The binder, a nanobody, covers a surface formed by two helical stretches and their adjoining loops on a predicted transcriptional regulator from Faecalibacterium. The target sequence may be one domain of that protein. All structures and binding effects described here come from computation, not measurement.

Target: MIATTRCKGGREQVREYLIEAREKAGLTQQDVANRIGISRQYYQMVETGERQKRMDLSLAGGLSVVLNIPIAEIVQRESAAQESERQEGGAHDAET

Starting nanobody: QVQLQESGGGLVQAGGSLRLSCAASGSISSALIMTWYRQAPGKQREWVATMFSSGTLDYASSVEGRFTLSRDNAKNTVYLQMNSLKPEDTAVYYCNLLTLSGRYWGQGTQVTVSS

Here is the predicted structure of the unmutated complex.
């Protein structure tokens, strides 16, 4: 898997930092989903970037608490992903 | 510092409706996520529906289209409107609030759906 850079139009931006934090904590996707209060499938899509393309701030806070990720790191990662998506989407959003 | 109180449970026939309330006492400004769970006798607690403090909503597939969350900020109350109830919805329903300082649970309210 390409870590942060992705071919245009091919894939969602995977949130590898969530995956790494979850694995470091020894948690399954189901464990995180239960602690947050969402379905495992929805949480999986948050990790793959298919859902929460602009992450809800309350979810970010909840992930910070559940996964022990500093809130500043979540903000930095999400801001970088949003900047990347805007550059990519702004050129051809209507065609994809 | 936050206390949660569920209400609105009861006995209803299949196909009927109930509205559950979860009223919070105290400040909920640090609240991140409010969640309804349910637990039937002899079963594990099951996630039902979630409201992020931003207003974004999510539902378990077993209730989507039948259950609706809403909020009255003036009363610090979240509602779960349950329509088209089925016997399988019979459970004790709990509200839960995840905050920066901890997780708070209500006492639960019984919902019984007869066939």

Residues are numbered sequentially along each chain, without an antibody numbering scheme. One side of the site runs from target Asn34 to Ser39, where a helix gives way to a loop. The other comprises target Asp56 and the helix from Ser58 to Val66. Each design is made from, and compared with, the best one so far, called the template.

## Design 1: binder positions 52 and 53

Leucine in place of Phe52, with arginine in place of Ser53, is predicted to be a step down from the template. In the template's CDR2, Phe52 rests against target Ile38, Ser58 and Leu59, while Ser53 hydrogen-bonds to target Ser58 through both backbone and side chain. The variant has no reliable placement on the target, and either swap could be responsible.

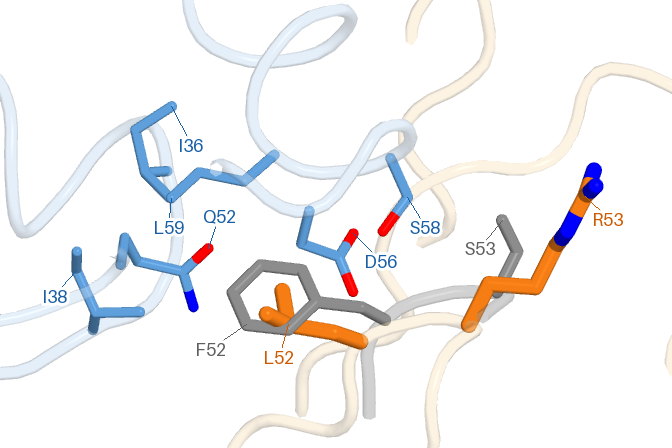
Leucine in place of Phe52 and arginine in place of Ser53 near target Ile38, Ser58 and Leu59, with old side chains gray, new ones orange and target residues blue. In every panel, a dashed line is a polar contact in that particular model; the text follows the consensus of the predictions, so the two can differ.

## Design 2: binder positions 32 and 52

In silico, serine in place of Leu32 and lysine in place of Phe52 should lower affinity sharply. Leu32, in CDR1, lies against target Gly61, and its backbone hydrogen-bonds to target Ser58. The model finds no convincing complex, perhaps because two nonpolar contacts pass to a small polar residue and a charged one.

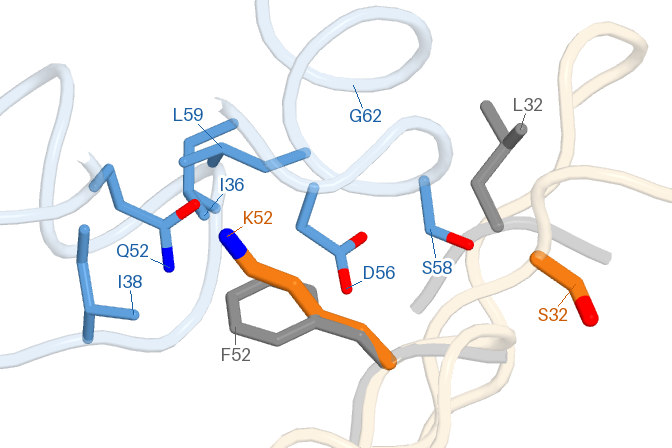
Serine in place of Leu32 and lysine in place of Phe52, laid onto the template's pose near target Ile38, Ser58, Leu59 and Gly62.

## Design 3: binder position 52

For threonine in place of Phe52, the computed effect on binding is strongly unfavorable. No dependable binding mode emerges. Threonine is short and partly polar, and probably cannot reach the surface that the ring covers around target Ser58 and Leu59.

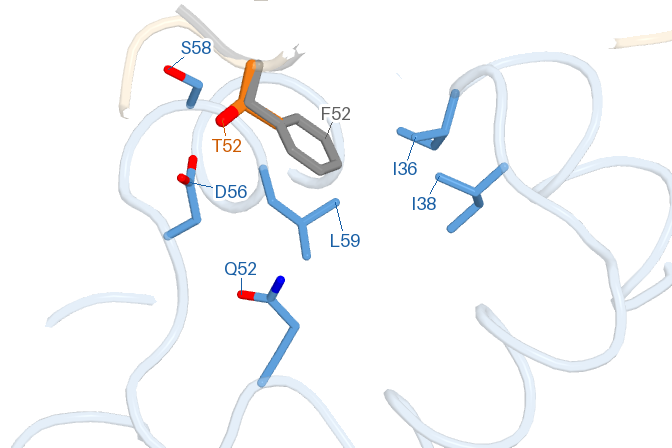
Threonine in place of Phe52, laid onto the template's pose near target Ile38, Ser58 and Leu59.

## Design 4: binder positions 50 and 52

With leucine in place of Thr50 and isoleucine in place of Phe52, the modelled nanobody appears to be a much weaker binder. Thr50, in CDR2, sits against target Gly37 and hydrogen-bonds to its backbone, a bond that leucine's side chain cannot make. Isoleucine also brings branching close to the binder's backbone. The complex is poorly defined, and the two effects cannot be separated.

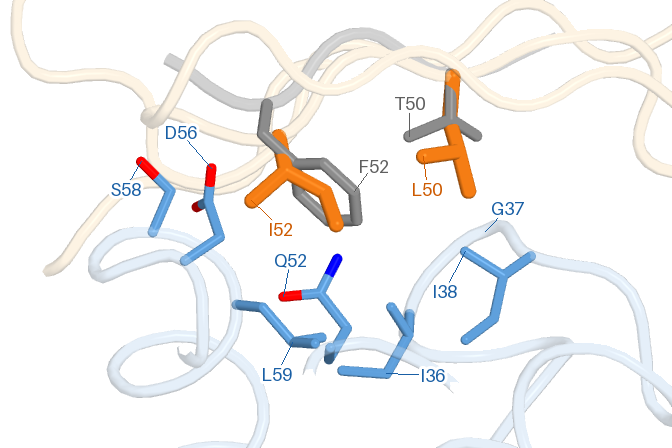
Leucine in place of Thr50 and isoleucine in place of Phe52, laid onto the template's pose near target Gly37, Ile38 and Leu59.

## Design 5: binder position 35

With serine in place of Thr35, interaction with the target is expected to be essentially unaffected. Either CDR1 residue only grazes target Ile36 and Gly37, so the missing methyl group seems to matter little. Binder Ile33 shifts from target Ile36 to Ser58, and binder Arg103 stops resting against target Arg35. The template is unchanged.

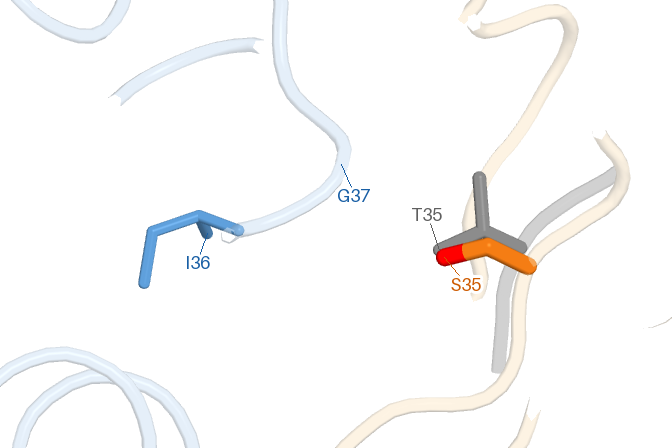
Serine in place of Thr35, beside target Ile36 and Gly37.

## Design 6: binder positions 32 and 54

For glutamate in place of Leu32 and threonine in place of Ser54, estimated affinity is far below the template's. The variant cannot be placed with confidence. Glutamate puts a charge where leucine meets target Gly61, and threonine's extra methyl might disturb the hydrogen bond from CDR2 Ser54 to target Asp56. Either could contribute.

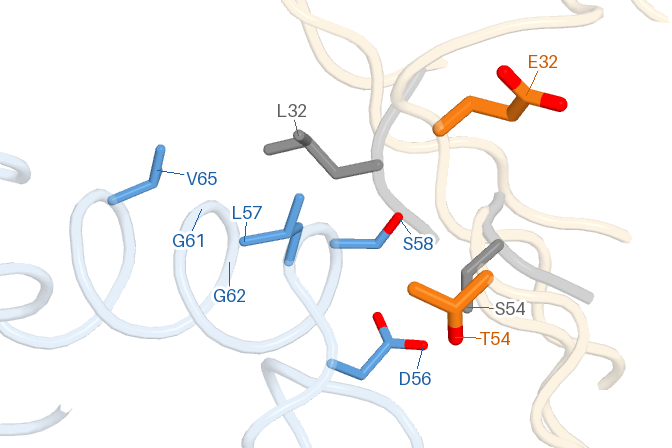
Glutamate in place of Leu32 and threonine in place of Ser54, laid onto the template's pose near target Asp56, Ser58 and Gly61.

## Design 7: binder position 32

Isoleucine in place of Leu32 is predicted to be a large regression. The complex becomes uncertain although size and hydrophobicity are conserved. Shape therefore seems important: isoleucine branches nearer the backbone and may fit less well against the helix at target Gly61.

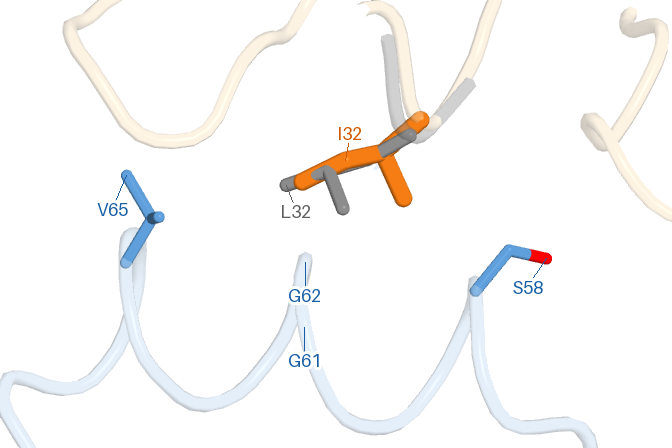
Isoleucine in place of Leu32, near target Ser58, Gly61, Gly62 and Val65.

## Design 8: binder position 52

In silico, leucine in place of Phe52 should lower affinity. Again there is no reliable placement, so this swap is enough to produce a loss like that of design 1. Leucine is nonpolar, but its shorter, forked side chain may fit poorly against target Ser58 and Leu59.

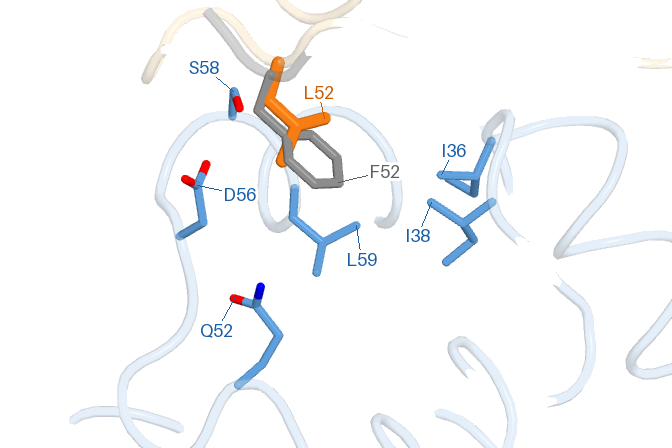
Leucine in place of Phe52, near target Ile38, Ser58 and Leu59.

## Design 9: binder positions 56 and 58

For serine in place of both Thr56 and Asp58, the computed effect on binding is strongly favorable. These CDR2 positions are peripheral. Thr56 has no consistent contact, and its replacement just brushes target Asp56. Binder Asp58 lightly touches target Ile38, Ser39 and Tyr42, and its replacement lightly touches Gly37, Ile38 and Ser39. Binder Arg103 no longer rests against target Arg35.

These contacts do not explain the gain. Removing a negative charge from the rim may help, but neither swap is tested alone. Both enter the template.

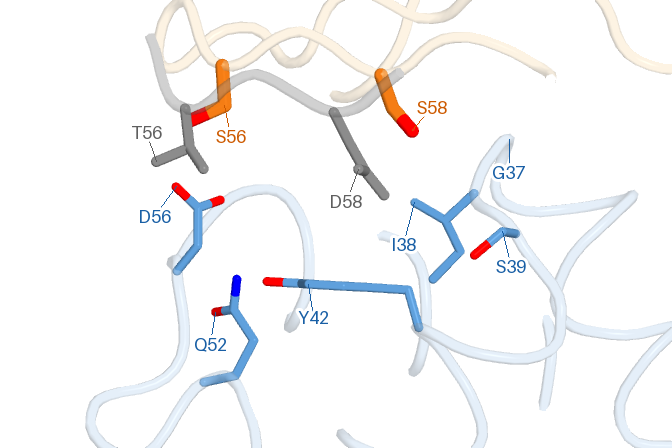
Serine in place of both Thr56 and Asp58, near target Gly37, Ile38, Ser39, Tyr42 and Asp56.

## Design 10: binder positions 50 and 58

With leucine in place of Thr50 and phenylalanine in place of the binder's new Ser58, the modelled nanobody seems a far weaker binder. No convincing complex forms. The pair removes the hydroxyl that bonds to target Gly37 and adds bulk beside the same loop, and either could upset the fit.

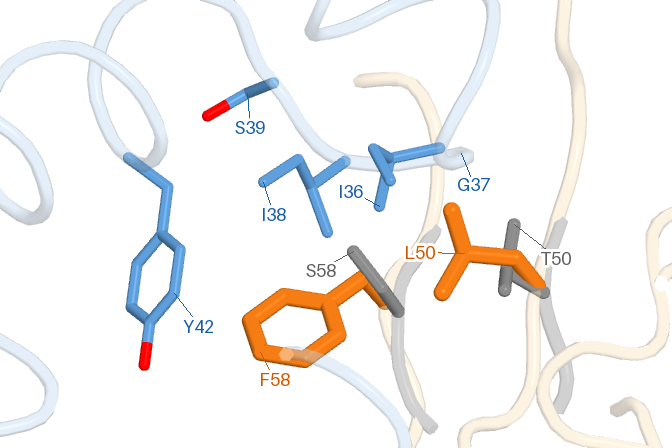
Leucine in place of Thr50 and phenylalanine in place of binder Ser58, laid onto the template's pose near target Gly37, Ile38 and Ser39.

## Design 11: binder positions 33 and 50

With valine in place of both Ile33 and Thr50, interaction is expected to be strongly disfavored. The binding mode is unresolved. Valine shortens the CDR1 side chain that meets target Ile36, and at position 50 it mimics threonine's shape without the hydroxyl that bonds to target Gly37. Both are plausible costs.

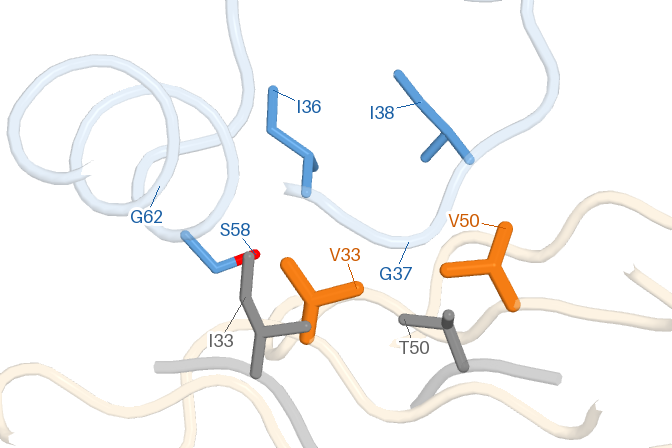
Valine in place of both Ile33 and Thr50, near target Ile36, Gly37 and Ile38.

## Design 12: binder position 99

For asparagine in place of Thr99, estimated affinity is higher than the template's. Both CDR3 residues make only marginal contact with target Val65, so the benefit is probably indirect. Neighboring binder Leu98 now packs against target Gly62. Binder Arg103 trades its hydrogen bond to the backbone of target Arg35 for packing against that residue, despite their like charges. Asn99 is carried forward.

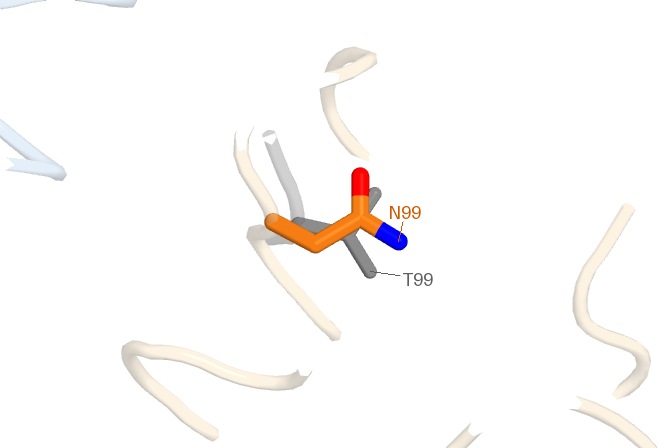
Asparagine in place of Thr99, with no target residue close enough to be drawn.

## Design 13: binder position 32

Valine in place of Leu32 is predicted to be a regression. Leucine now covers target Ser58 and Gly61, whereas valine only skims Ser58. Binder Ile33 also loses target Ile36. Binder Leu100 reaches target Ile71, and binder Arg103 regains its bond to the Arg35 backbone with less charge crowding, but these apparently do not compensate. As with isoleucine, early branching seems ill suited here.

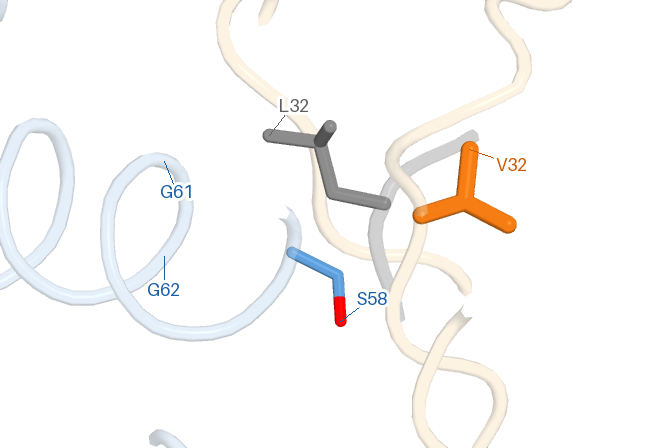
Valine in place of Leu32, near target Ser58, Gly61 and Gly62.

## Design 14: binder position 103

In silico, glycine in place of Arg103 should lower affinity substantially. The swap removes a positive charge near target Arg35, but also the long side chain lying against it, and the model loses confidence in the complex. That packing may outweigh the repulsion, or glycine may loosen CDR3.

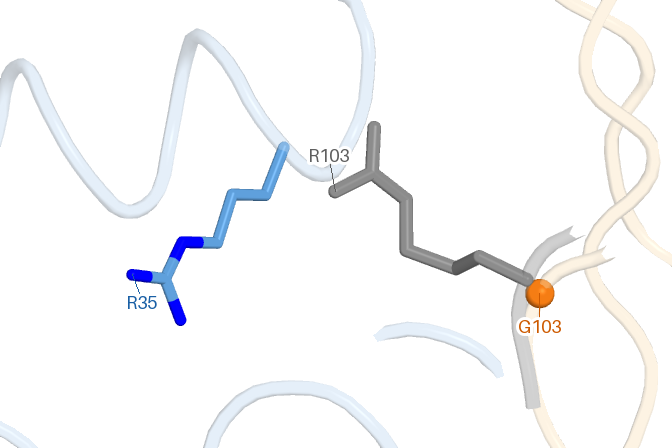
Glycine in place of Arg103, beside target Arg35.

## Design 15: binder position 53

For asparagine in place of Ser53, the computed effect on binding is strongly unfavorable. In this template Ser53 has only slight contact with target Ser58, whereas Asn53 makes a backbone hydrogen bond to it. The contacts therefore do not account for the loss, though a larger side chain may be awkward in this part of CDR2.

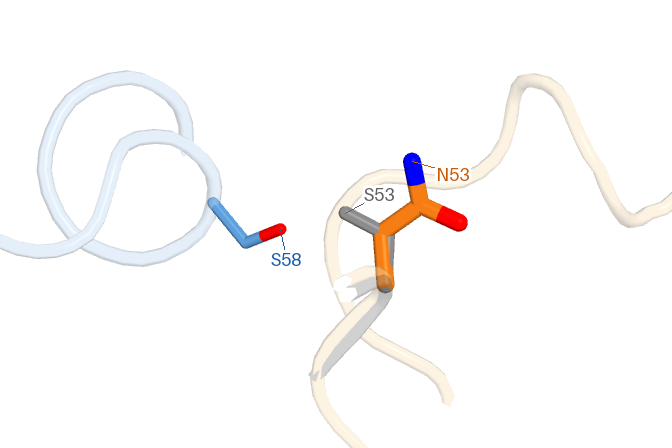
Asparagine in place of Ser53, beside target Ser58.

## Design 16: binder position 33

With histidine in place of Ile33, the modelled nanobody appears to bind much more weakly. Histidine retains packing on target Ile36 and adds hydrogen bonds to the backbones of target Ile36 and Ser58 and to the Ser58 side chain. However, binder Leu32 exchanges packing on target Ser58 for a backbone bond, Phe52 loses target Leu59, and Ser54 loses its bond to target Asp56. The polar ring seems to gain its bonds at its neighbors' expense.

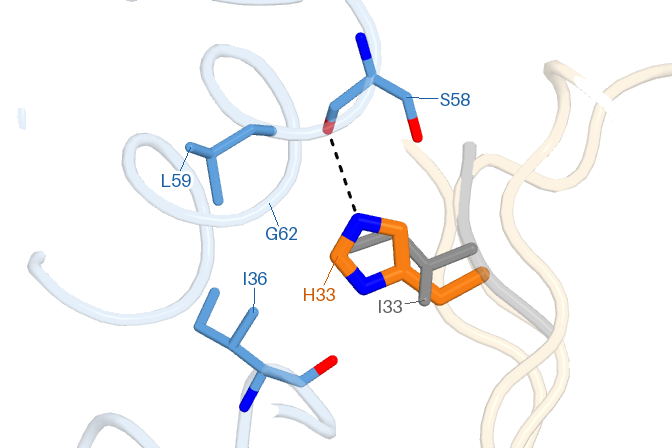
Histidine in place of Ile33, near target Ile36, Ser58 and Leu59.

## Design 17: binder position 102

With serine in place of Gly102, interaction is expected to be heavily disfavored. This CDR3 glycine hardly meets target Val65, yet the variant has no dependable placement. Direct contact explains little, and the loop may need a backbone geometry that glycine adopts most easily.

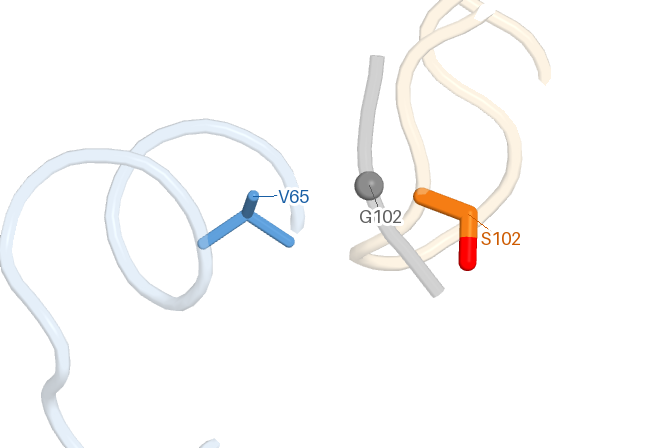
Serine in place of Gly102, laid onto the template's pose near target Val65.

## Design 18: binder position 52

For methionine in place of Phe52, estimated affinity is higher than the template's. The ring contacts target Ile36, Ile38, Ser58 and Leu59, and methionine keeps only the last two. However, binder Ser53 recovers both hydrogen bonds to target Ser58, and binder Ser54 adds a backbone bond to it. Long, unbranched and uncharged, methionine may preserve the reach to Leu59 while letting CDR2 settle closer. The swap is retained.

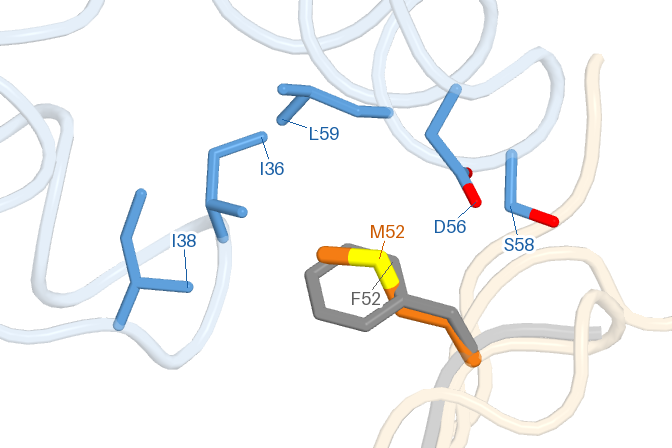
Methionine in place of Phe52, near target Ile36, Ile38, Ser58 and Leu59.

## The resulting nanobody

Design 18 is the best overall, with a confidently modelled interface and predicted binding far better than at the start. It carries methionine in place of Phe52, serine in place of both Thr56 and Asp58, and asparagine in place of Thr99.

Final sequence: QVQLQESGGGLVQAGGSLRLSCAASGSISSALIMTWYRQAPGKQREWVATMMSSGSLSYASSVEGRFTLSRDNAKNTVYLQMNSLKPEDTAVYYCNLLNLSGRYWGQGTQVTVSS

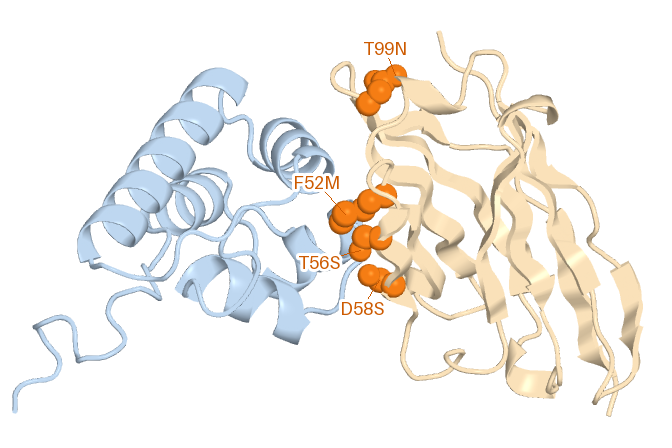
The final complex, with the target pale blue, the binder pale orange and side chains that differ from the start shown as orange spheres.

## What the target favors

Along the target's Ser58 helix, the predictions favor nonpolar side chains of particular shapes. Binder position 32 does best with leucine, against Ser58 and Gly61. Position 52 does best with methionine, ahead of phenylalanine, against Ser58 and Leu59. Binder Leu98 covers target Gly62 and Val65, and the small binder residues Ser53 and Ser54 supply hydrogen bonds to target Ser58 and Asp56.

On the other side, the modelled interface relies on exposed target backbone. Framework Tyr37 bonds to target Asn34 and Arg35, while framework Trp47 and CDR2 Thr50 bond to target Gly37, with Trp47 also covering Ile38 and Ser39. Tyr37, Trp47 and Leu98 are never varied, and Thr50 only in paired swaps, so their value is inferred mainly from contacts. The predictions also favor keeping binder Ile33 against target Ile36 and Arg103 against target Arg35, along with the serine pair at binder positions 56 and 58, Asn99 and Gly102.

They disfavor isoleucine or valine at binder position 32, leucine or threonine at 52, histidine at 33 and asparagine at 53. Added hydrogen bonds do not by themselves improve predicted binding, and even a residue that scarcely meets the target can matter.